Antibody Fv variants against a UPF0728-like protein

The target is a UPF0728-like protein from Eumetazoa, or possibly one domain of it.

Target sequence: MPQNARALIAYGPYEACYLVEHRKSRLQGVETVLFKDGHTVEFEEIEDWNMVEIWVNGQCVFKCDIRDLDYGSDGDLDPLCKKALEAVREAY

Starting Fv: VH: QVQLQESGPGLVKPSQTLSLTCSFSGFSDDDDDAALGWIRQPSGKGLEWLAYIDYKDNPDYNPSLKSRLTISKDTSKNQVSLKITSVTAADTAVYFCARKEGSKLDYWGQGTLVTVSS VL: DIQMTQSTSSLSASVGDRVTITCRASQRILPMLAWYQQKPGKAVKLLIYYADLLESGVPSRFSGSGSGTDYTLTISSLQQEDFATYFCQQTFSKSETFGQGTKLEIK

Modelled complex:
């Protein structure tokens, strides 16, 4: 199990207020819970709308819809952030 | 509180166009990017999605049925409509209206039965 | 398309039983799987999303588990109102698909 994983967060654009853009505001919680657990986080833009994928060691370990992630400073109350952390911890 | 109610013709003859309407209410403010859509269930069979329409009126259709489907939304009436052309007995089903919030189908109507029969 | 298989079409159980319903995906779906409850003449209800997250207002006797291709819905102590048909759904791909359903009947 990696303890200090390099996690790549690939994220697609989504539409808010009639604008389709790549936005990281809904990714802050995931980033925070991973940093607190000692992992490094990198971001990569992808073309698939609404997509969030987390990659560890070249393997996709978690996927969700970015619109299902809550905006939050540390992600402790967002159950999807907890699931993402668990997936990174369990990566091989 | 979100409410969805389907309305349909009950009985439709083969080769005709099936028209369905869903009345919706109780959606929250302008941050709601939920889509509305149609899912059907033939008797004794599984669920099949038909179409979704997002808050900007962009439709998304099941590719296997796309040539026969038209979804539209009338915001002034709080209604979403579905048309299915050239119906056959295979289109006999209970038709559900549902709300899609992100990846979740979190609210559904009670369904309306449509029978295609001569 | 991703095939969702619920290999058991019906189960018989008694009030108070622990019941497990299974769903298998034809490929990994990471963990984008939902469970729904359907009763005749009533609105379908969302129970579980992302494999194990409980939707608001759903009783805590319902739980989900699984990863990869194999997923389960568990009812820890079956109640009279839980006799219904249960469907899984993958939301991993844009072409979302449902399992065929498992009918839970009173024994």
């Amino acid at each position: 199990m990696p303890q200090n994983a390099r996690a790549l967060i690939a994220y697609g654009p989504y539409e808010a207020c009639y604008l389709v853009e790549h936005r990281k505001s809904r990714l802050q919680g995931v980033e925070t819970v991973l940093f607190k657990d000692g992992h490094t986080v990198e971001f990569e833009e992808i073309e698939d709308w609404n997509m969030v994928e987390i990659w560890v060691n070249g393997q996709c370990v978690f996927k969700c819809d970015i619109r299902d992630l809550d905006y939050g400073s540390d992600g402790d109350l967002d159950p999807l952030c907890k699931k993402a952390l668990e997936a990174v911890r369990e990566a091989y | 509180q979100v409410q969805l109610q389907e309305s349909g013709p009950g009985l439709v003859k083969p080769s005709q166009t099936l028209s369905l309407t869903c009345s919706f209410s109780g959606f929250s403010d302008d941050d709601d990017d939920a889509a509305l859509g149609w899912i059907r269930q033939p008797s004794g069979k599984g669920l099949e999605w038909l179409a979704y329409i997002d808050y900007k009126d962009n439709p998304d259709y099941n590719p296997s049925l796309k040539s026969r489907l038209t979804i539209s939304k009338d915001t002034s009436k709080n209604q979403v409509s579905l048309k299915i052309t050239s119906v056959t007995a295979a289109d006999t089903a209970v038709y559900f209206c549902a709300r899609k919030e992100g990846s979740k189908l979190d609210y559904w109507g009670q369904g309306t039965l449509v029978t295609v029969s001569s | 398309d991703i095939q969702m298989t619920q290999s058991t079409s019906s189960l018989s159980a008694s009030v108070g039983d622990r019941v497990t319903i299974t769903c298998r995906a034809s490929q990994r779906i990471l963990p984008m799987l939902a469970w729904y409850q359907q009763k005749p003449g009533k609105a379908v209800k969302l129970l579980i999303y992302y494999a194990d997250l409980l939707e608001s207002g759903v009783p805590s006797r319902f739980s989900g588990s699984g990863s990869g291709t194999d997923y389960t819905l568990t009812i820890s102590s079956l109640q009279q109102e839980d006799f219904a048909t249960y469907f899984c759904q993958q939301t991993f791909s844009k072409s979302e698909t449902f399992g065929q359903g498992t009918k839970l009947e009173i024994k």

However plausible they seem, the structures and binding effects described here are computed predictions, not measurements.

The first round tests heavy-chain Y55W/light-chain Y50T, with each chain numbered sequentially. Heavy-chain Tyr55, in CDR-H2, hydrogen-bonds to target Glu15 and rests against it and Tyr18. Light-chain Tyr50, in CDR-L2, lies among target Cys64, Asp68, Leu80 and Lys83, hydrogen-bonding to Asp68, to the Asp65 backbone and, through its own backbone, to Lys83. The pair is predicted to be deleterious, leaving the starting design as the incumbent, the best so far. No reliable complex emerges. Threonine is probably too short to replace tyrosine's contacts, though the bulkier tryptophan may also contribute.

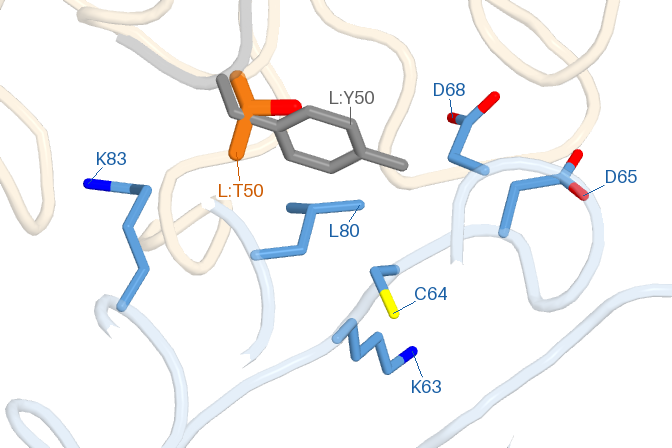
Light-chain Y50T beside target Lys63, Cys64, Asp65, Asp68, Leu80 and Lys83, with the old side chain gray, the new one orange and target residues blue. The close-ups each come from a single predicted structure, whose polar contacts are dashed; the text goes by what most predictions agree on, which may be fewer bonds.

Round two introduces light-chain L30N/F92Y. Leu30, in CDR-L1, touches target Cys60 and pairs backbone to backbone with Lys63. Phe92, in CDR-L3, leans on that lysine and also makes a backbone hydrogen bond to it. The combination is predicted to be strongly damaging, and its binding geometry is uncertain. A polar asparagine may suit the surface near Cys60 poorly, but the two effects cannot be separated here.

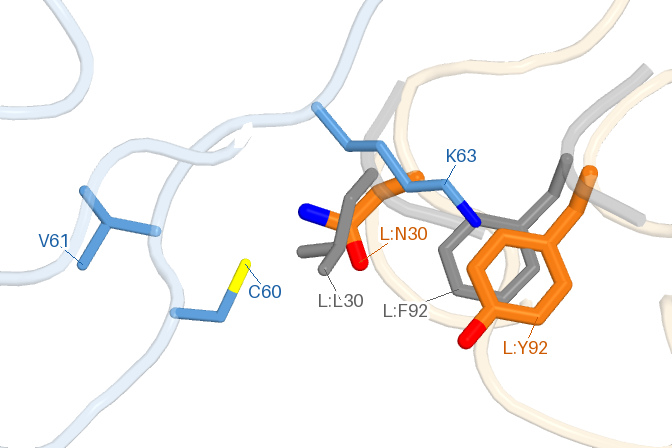
Light-chain L30N/F92Y with target Cys60, Val61 and Lys63.

In round three, light-chain D52S/F92L changes the same phenylalanine beside target Lys63, together with Asp52 of CDR-L2, which forms a salt bridge with target Lys83. The effect is predicted to be severely deleterious. Although the new contacts cannot be assigned, serine has no charge to offer the lysine and leucine lacks a broad aromatic face, so either loss could matter.

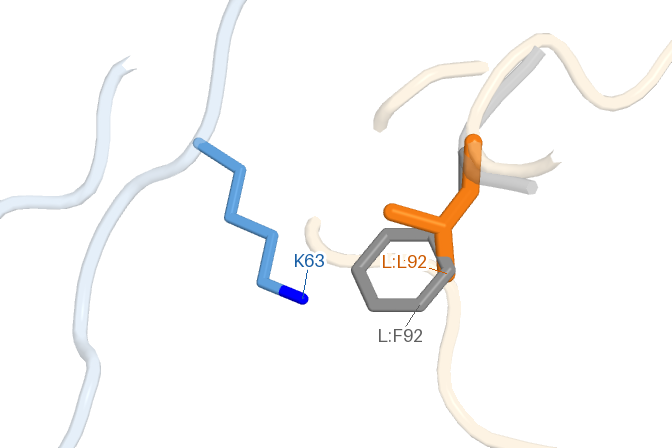
Light-chain F92L next to target Lys63.

Round four brings light-chain P31G/Y50D. Pro31, in CDR-L1, sits against target Phe62 and Lys83, while light-chain Tyr50 spans the patch around target Asp68 and Leu80. These mutations are predicted to be highly damaging, with no dependable placement of the Fv. Aspartate would remove the ring and bring negative charge toward target Asp65 and Asp68, and glycine may add to the cost by loosening its loop.

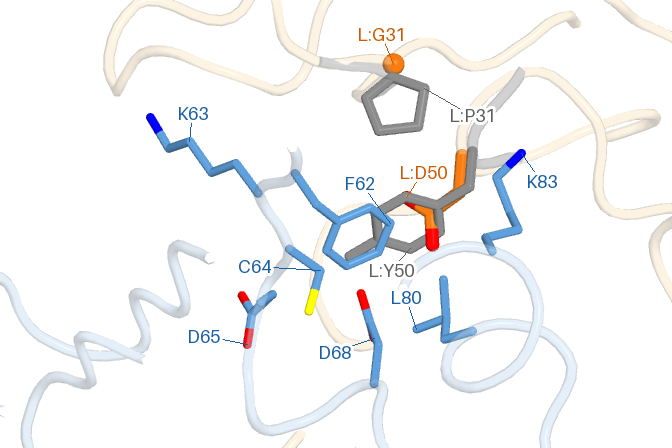
Light-chain P31G/Y50D among target Phe62, Lys63, Cys64, Asp65, Asp68, Leu80 and Lys83.

Round five makes a single mutation, heavy-chain S103K. This CDR-H3 serine hydrogen-bonds to target Asp68 through both backbone and side chain. Lysine is predicted to be deleterious, and the model settles on no clear binding mode. Opposite charge alone seems insufficient: a short hydroxyl can meet the carboxylate right beside the backbone, a geometry that a long, flexible side chain is unlikely to reproduce.

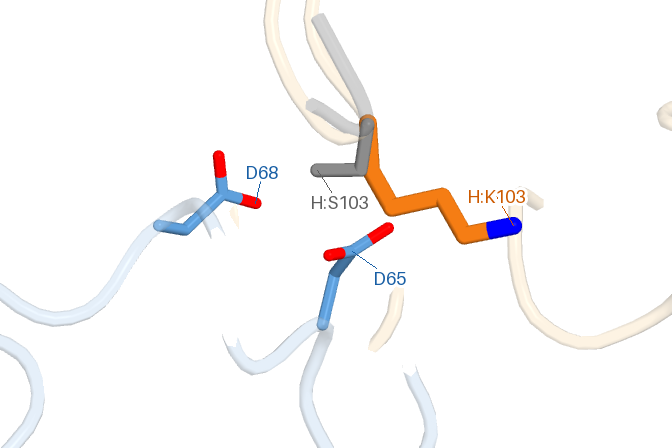
Heavy-chain S103K near target Asp65 and Asp68.

Round six tries light-chain P31D, replacing the proline that rests on target Phe62 and Lys83. The mutation is predicted to be strongly beneficial, and this variant becomes the incumbent. Asp31 exchanges the proline's packing for a salt bridge to Lys83. That helical lysine already pairs with light-chain Asp52, so the gain probably comes from surrounding its positive charge more fully with carboxylates.

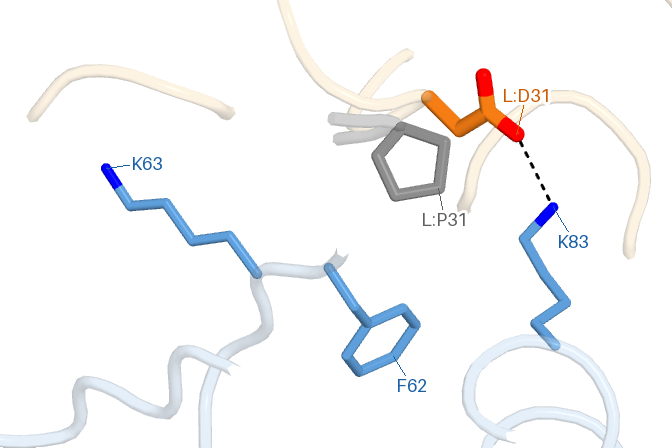
Light-chain P31D with target Phe62, Lys63 and Lys83.

Round seven applies light-chain L30I to the new incumbent, in which Leu30 only grazes the target strand from Cys60 to Lys63. Isoleucine is predicted to be damaging. It does make contact with target Phe62, so the contacts do not explain the loss. Branching close to the backbone may suit this loop less well.

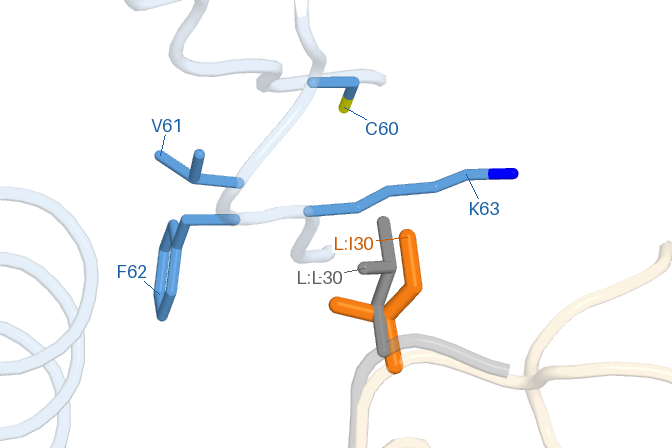
Light-chain L30I along target Cys60, Val61, Phe62 and Lys63.

Heavy-chain S103H/light-chain L53Q follows in round eight. The serine bonds to target Asp68, and the leucine, in CDR-L2, covers Pro79, Leu80 and Lys83 on a target helix. Together the mutations are predicted to be strongly deleterious. With no trustworthy structure, the cause is conjectural: histidine may crowd the aspartate, while glutamine puts a polar amide against a largely nonpolar patch.

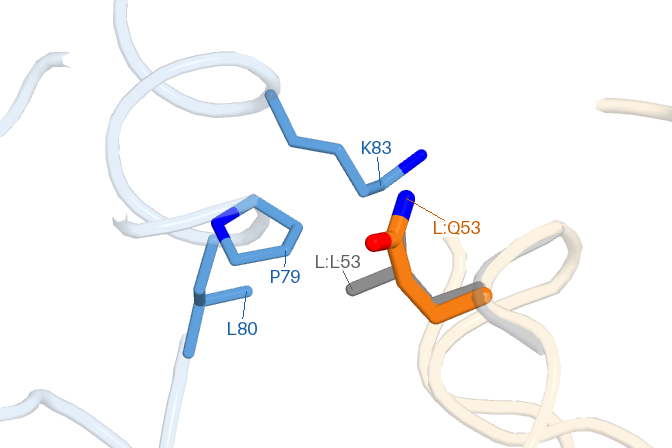
Light-chain L53Q beside target Pro79, Leu80 and Lys83.

Round nine tests light-chain L30M/Y50R, altering the leucine that skims the target's Cys60 strand and the tyrosine that bonds to target Asp65, Asp68 and Lys83. The result is predicted to be severely damaging, and the interface is left undefined. Arginine could in principle pair with Asp68, but it would sit near the positive Lys83 and probably cannot fill the ring's place. Methionine's share is unknown.

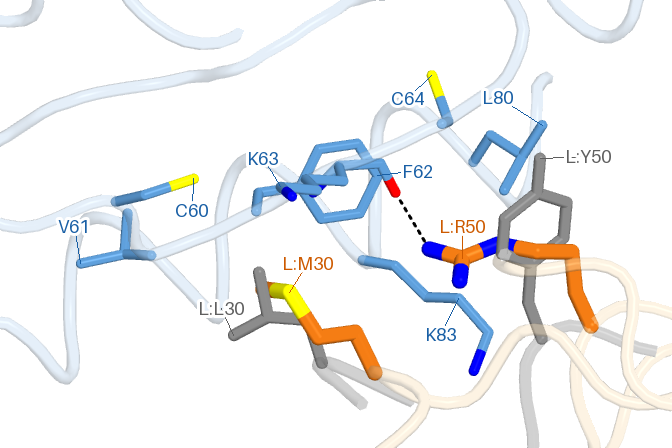
Light-chain L30M/Y50R with target Cys60 through Cys64, Leu80 and Lys83.

Round ten, heavy-chain S103R/light-chain L53D, returns to the serine at target Asp68 and the leucine over target Pro79 and Leu80. This pairing is predicted to be highly deleterious and yields no credible complex. Arginine plausibly shares lysine's problem of length. Aspartate, despite the nearby target Lys83, would have to shed water to lie against a hydrophobic surface.

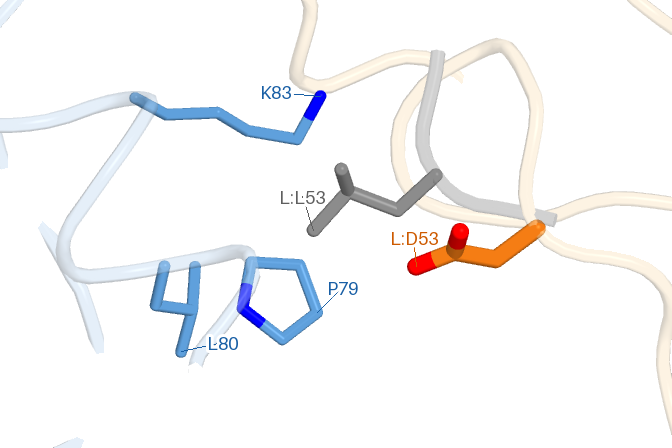
Light-chain L53D facing target Pro79, Leu80 and Lys83.

In round eleven, light-chain L53S alone changes the leucine lying across target Pro79, Leu80 and Lys83. Serine is predicted to be strongly damaging. Its contacts are uncertain, but this time the loss belongs to one position. The likeliest reading is that the helix needs nonpolar cover, which a small polar side chain cannot supply.

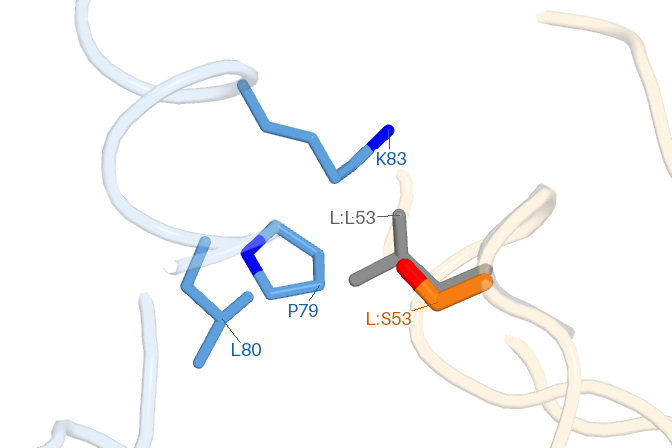
Light-chain L53S with target Pro79, Leu80 and Lys83.

Round twelve combines heavy-chain S103M/light-chain D31I, replacing the hydrogen-bond partner of target Asp68 and a salt-bridge partner of target Lys83. The variant is predicted to be deleterious. Methionine merely brushes Asp65 and Asp68, and isoleucine touches Lys83 without pairing with its charge. Elsewhere, heavy-chain Tyr55 loses its packing with target Tyr18, light-chain Tyr50 its backbone bond to Lys83, and light-chain Leu53 its contact with Leu80. Removing polar anchors thus appears to loosen the wider interface.

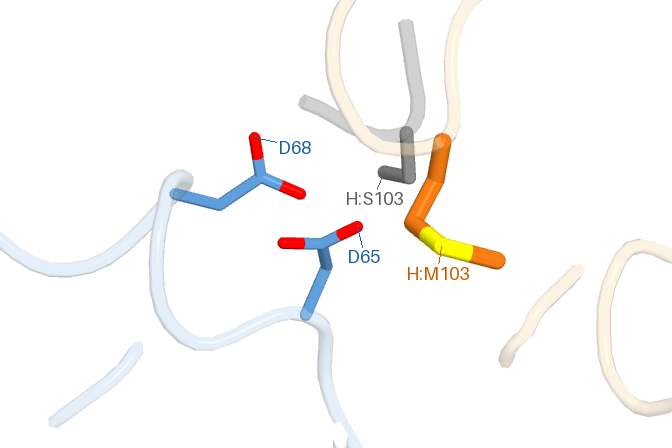
Heavy-chain S103M near target Asp65 and Asp68.

Round thirteen examines heavy-chain N58F/light-chain D31E. The asparagine, in CDR-H2, has only a glancing contact with target Glu15, while the aspartate pairs with target Lys83. The change is predicted to be about neutral, and the incumbent stays. Phenylalanine finds no lasting partner, whereas glutamate keeps the salt bridge and also lies against the lysine. Charge seems to matter more than exact length at light-chain position 31.

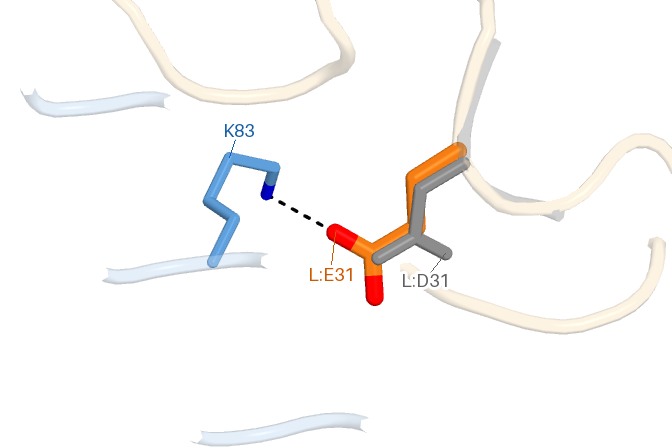
Light-chain D31E next to target Lys83.

Light-chain M32E/L53Y is the subject of round fourteen. Met32, in CDR-L1, rests on target Lys63 and Cys64, and Leu53 on the target helix at Pro79, Leu80 and Lys83. The pair is predicted to be severely deleterious, and no well-defined arrangement results. Glutamate may bury a charge where methionine offered nonpolar contact, and tyrosine may be too large for the leucine's site.

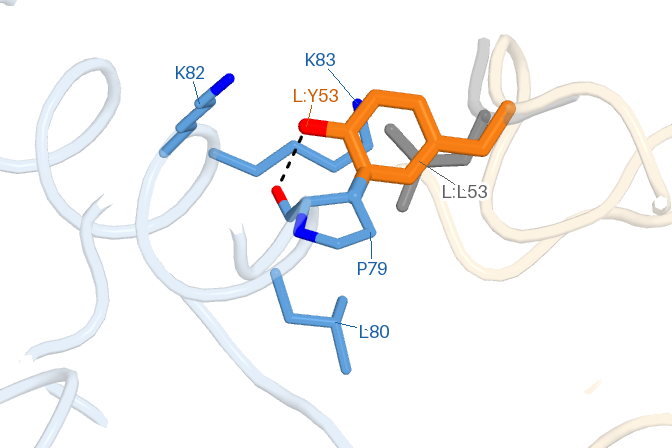
Light-chain L53Y with target Pro79, Leu80, Lys82 and Lys83.

Round fifteen tests heavy-chain D32P/light-chain F92Y. The aspartate, in CDR-H1, has no persistent target contact, and the phenylalanine holds target Lys63 by packing and a backbone hydrogen bond. The combination is predicted to be advantageous, and both mutations pass into the incumbent. Tyrosine preserves the Lys63 contacts, while proline lightly touches target Glu15 and Arg67. These contacts hardly explain the gain, though proline may stiffen its loop or remove repulsion near Glu15. Tyrosine's acceptance here also suggests that light-chain L30N was the main liability in round two.

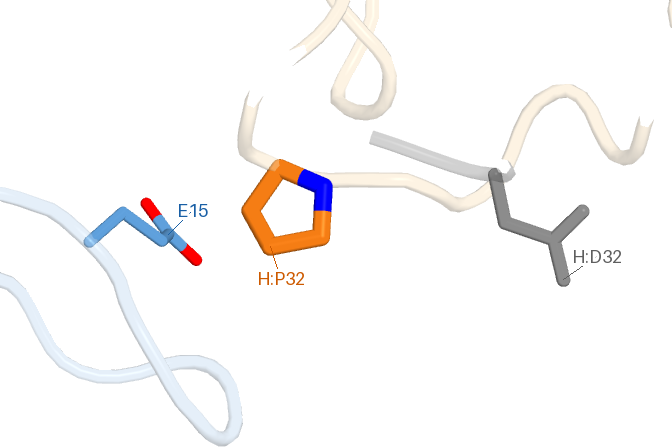
Heavy-chain D32P near target Glu15.

Round sixteen introduces heavy-chain D33E/light-chain L53F. In the incumbent, this CDR-H1 aspartate forms a salt bridge with target Arg26 and lies against Arg67, and the leucine still covers target Pro79, Leu80 and Lys83. The substitutions are predicted to be damaging. Both new residues keep the same partners, so the contacts give no explanation. Each is larger than its predecessor and may fit less comfortably.

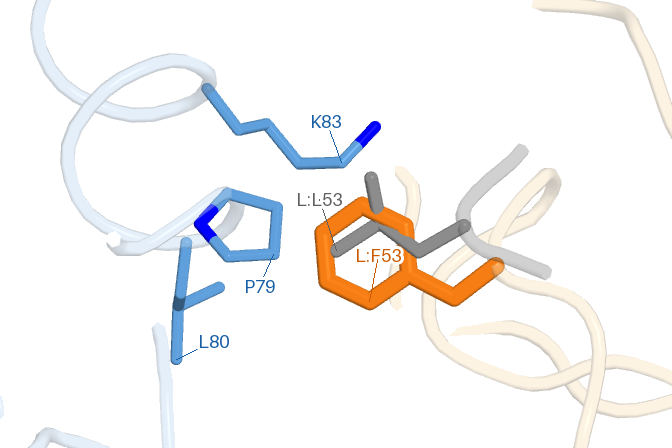
Light-chain L53F beside target Pro79, Leu80 and Lys83.

In round seventeen, heavy-chain D33N/K104R changes the aspartate paired with target Arg26 and a CDR-H3 lysine that scarcely reaches target Asp68. The effect is predicted to be deleterious. Asparagine stays against target Arg67 but offers Arg26 a hydrogen bond in place of the salt bridge, while the new arginine remains peripheral. The lost charge pair is the likelier cause, although it is not tested alone.

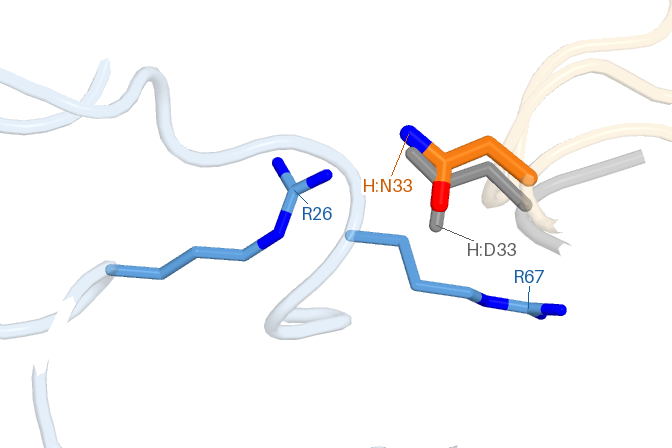
Heavy-chain D33N with target Arg26 and Arg67.

Round eighteen makes heavy-chain K56N/E101H. Lys56, in CDR-H2, lies against target Glu15 and Tyr18, with a salt bridge to the former and a hydrogen bond to the latter's backbone. Glu101, in CDR-H3, just skirts target Asp68. The pair is predicted to be beneficial and is carried forward. Asparagine retains the packing and hydrogen-bonds to Glu15, while histidine stays at the margin of Asp68. Removing an acid near Asp68 may relieve repulsion, or the compact amide may fit better, but neither mutation can be credited separately.

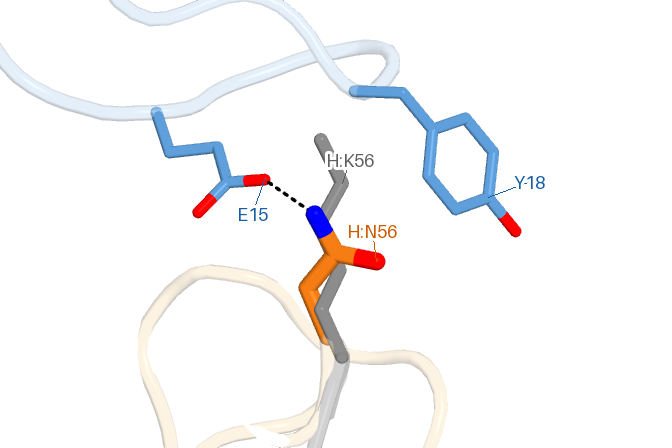
Heavy-chain K56N beside target Glu15 and Tyr18.

This last incumbent is the best design overall. It carries heavy-chain D32P/K56N/E101H and light-chain P31D/F92Y, a set predicted to be strongly advantageous relative to the start. Its interface is modelled with confidence, with heavy-chain Pro32 now resting on target Ala16 and light-chain Leu30 on target Phe62.

Final Fv: VH: QVQLQESGPGLVKPSQTLSLTCSFSGFSDDDPDAALGWIRQPSGKGLEWLAYIDYNDNPDYNPSLKSRLTISKDTSKNQVSLKITSVTAADTAVYFCARKHGSKLDYWGQGTLVTVSS VL: DIQMTQSTSSLSASVGDRVTITCRASQRILDMLAWYQQKPGKAVKLLIYYADLLESGVPSRFSGSGSGTDYTLTISSLQQEDFATYFCQQTYSKSETFGQGTKLEIK

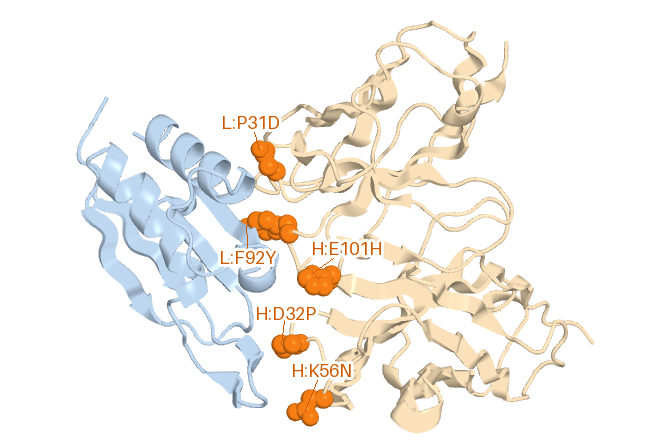
The whole final complex, with the target pale blue, the binder pale orange and side chains that differ from the start as orange spheres.

The predictions favor a light chain that meets the target helix with both charge and nonpolar cover: acids at positions 31 and 52 around target Lys83, and leucine at 53 over target Pro79 and Leu80. They also favor keeping light-chain Tyr50, with Leu30, Met32 and an aromatic residue at 92 along the target's Lys63 strand. In the heavy chain, they favor the small Ser103 at target Asp68, Asp33 opposite target Arg26, and Tyr55 and Asn56 against target Glu15 and Tyr18, with Pro32 and His101 replacing acids at the rim. Single mutations support the preferences at light-chain 30, 31 and 53 and heavy-chain 103, while the rest are inferred from pairs.

The changes to avoid, by the same predictions, are polar residues and probably large rings at light-chain 53, long or bulky side chains at heavy-chain 103, replacement of light-chain Tyr50, and loss of the acids facing target Lys83 and Arg26. A complementary charge appears to help only where the side chain carrying it also fits.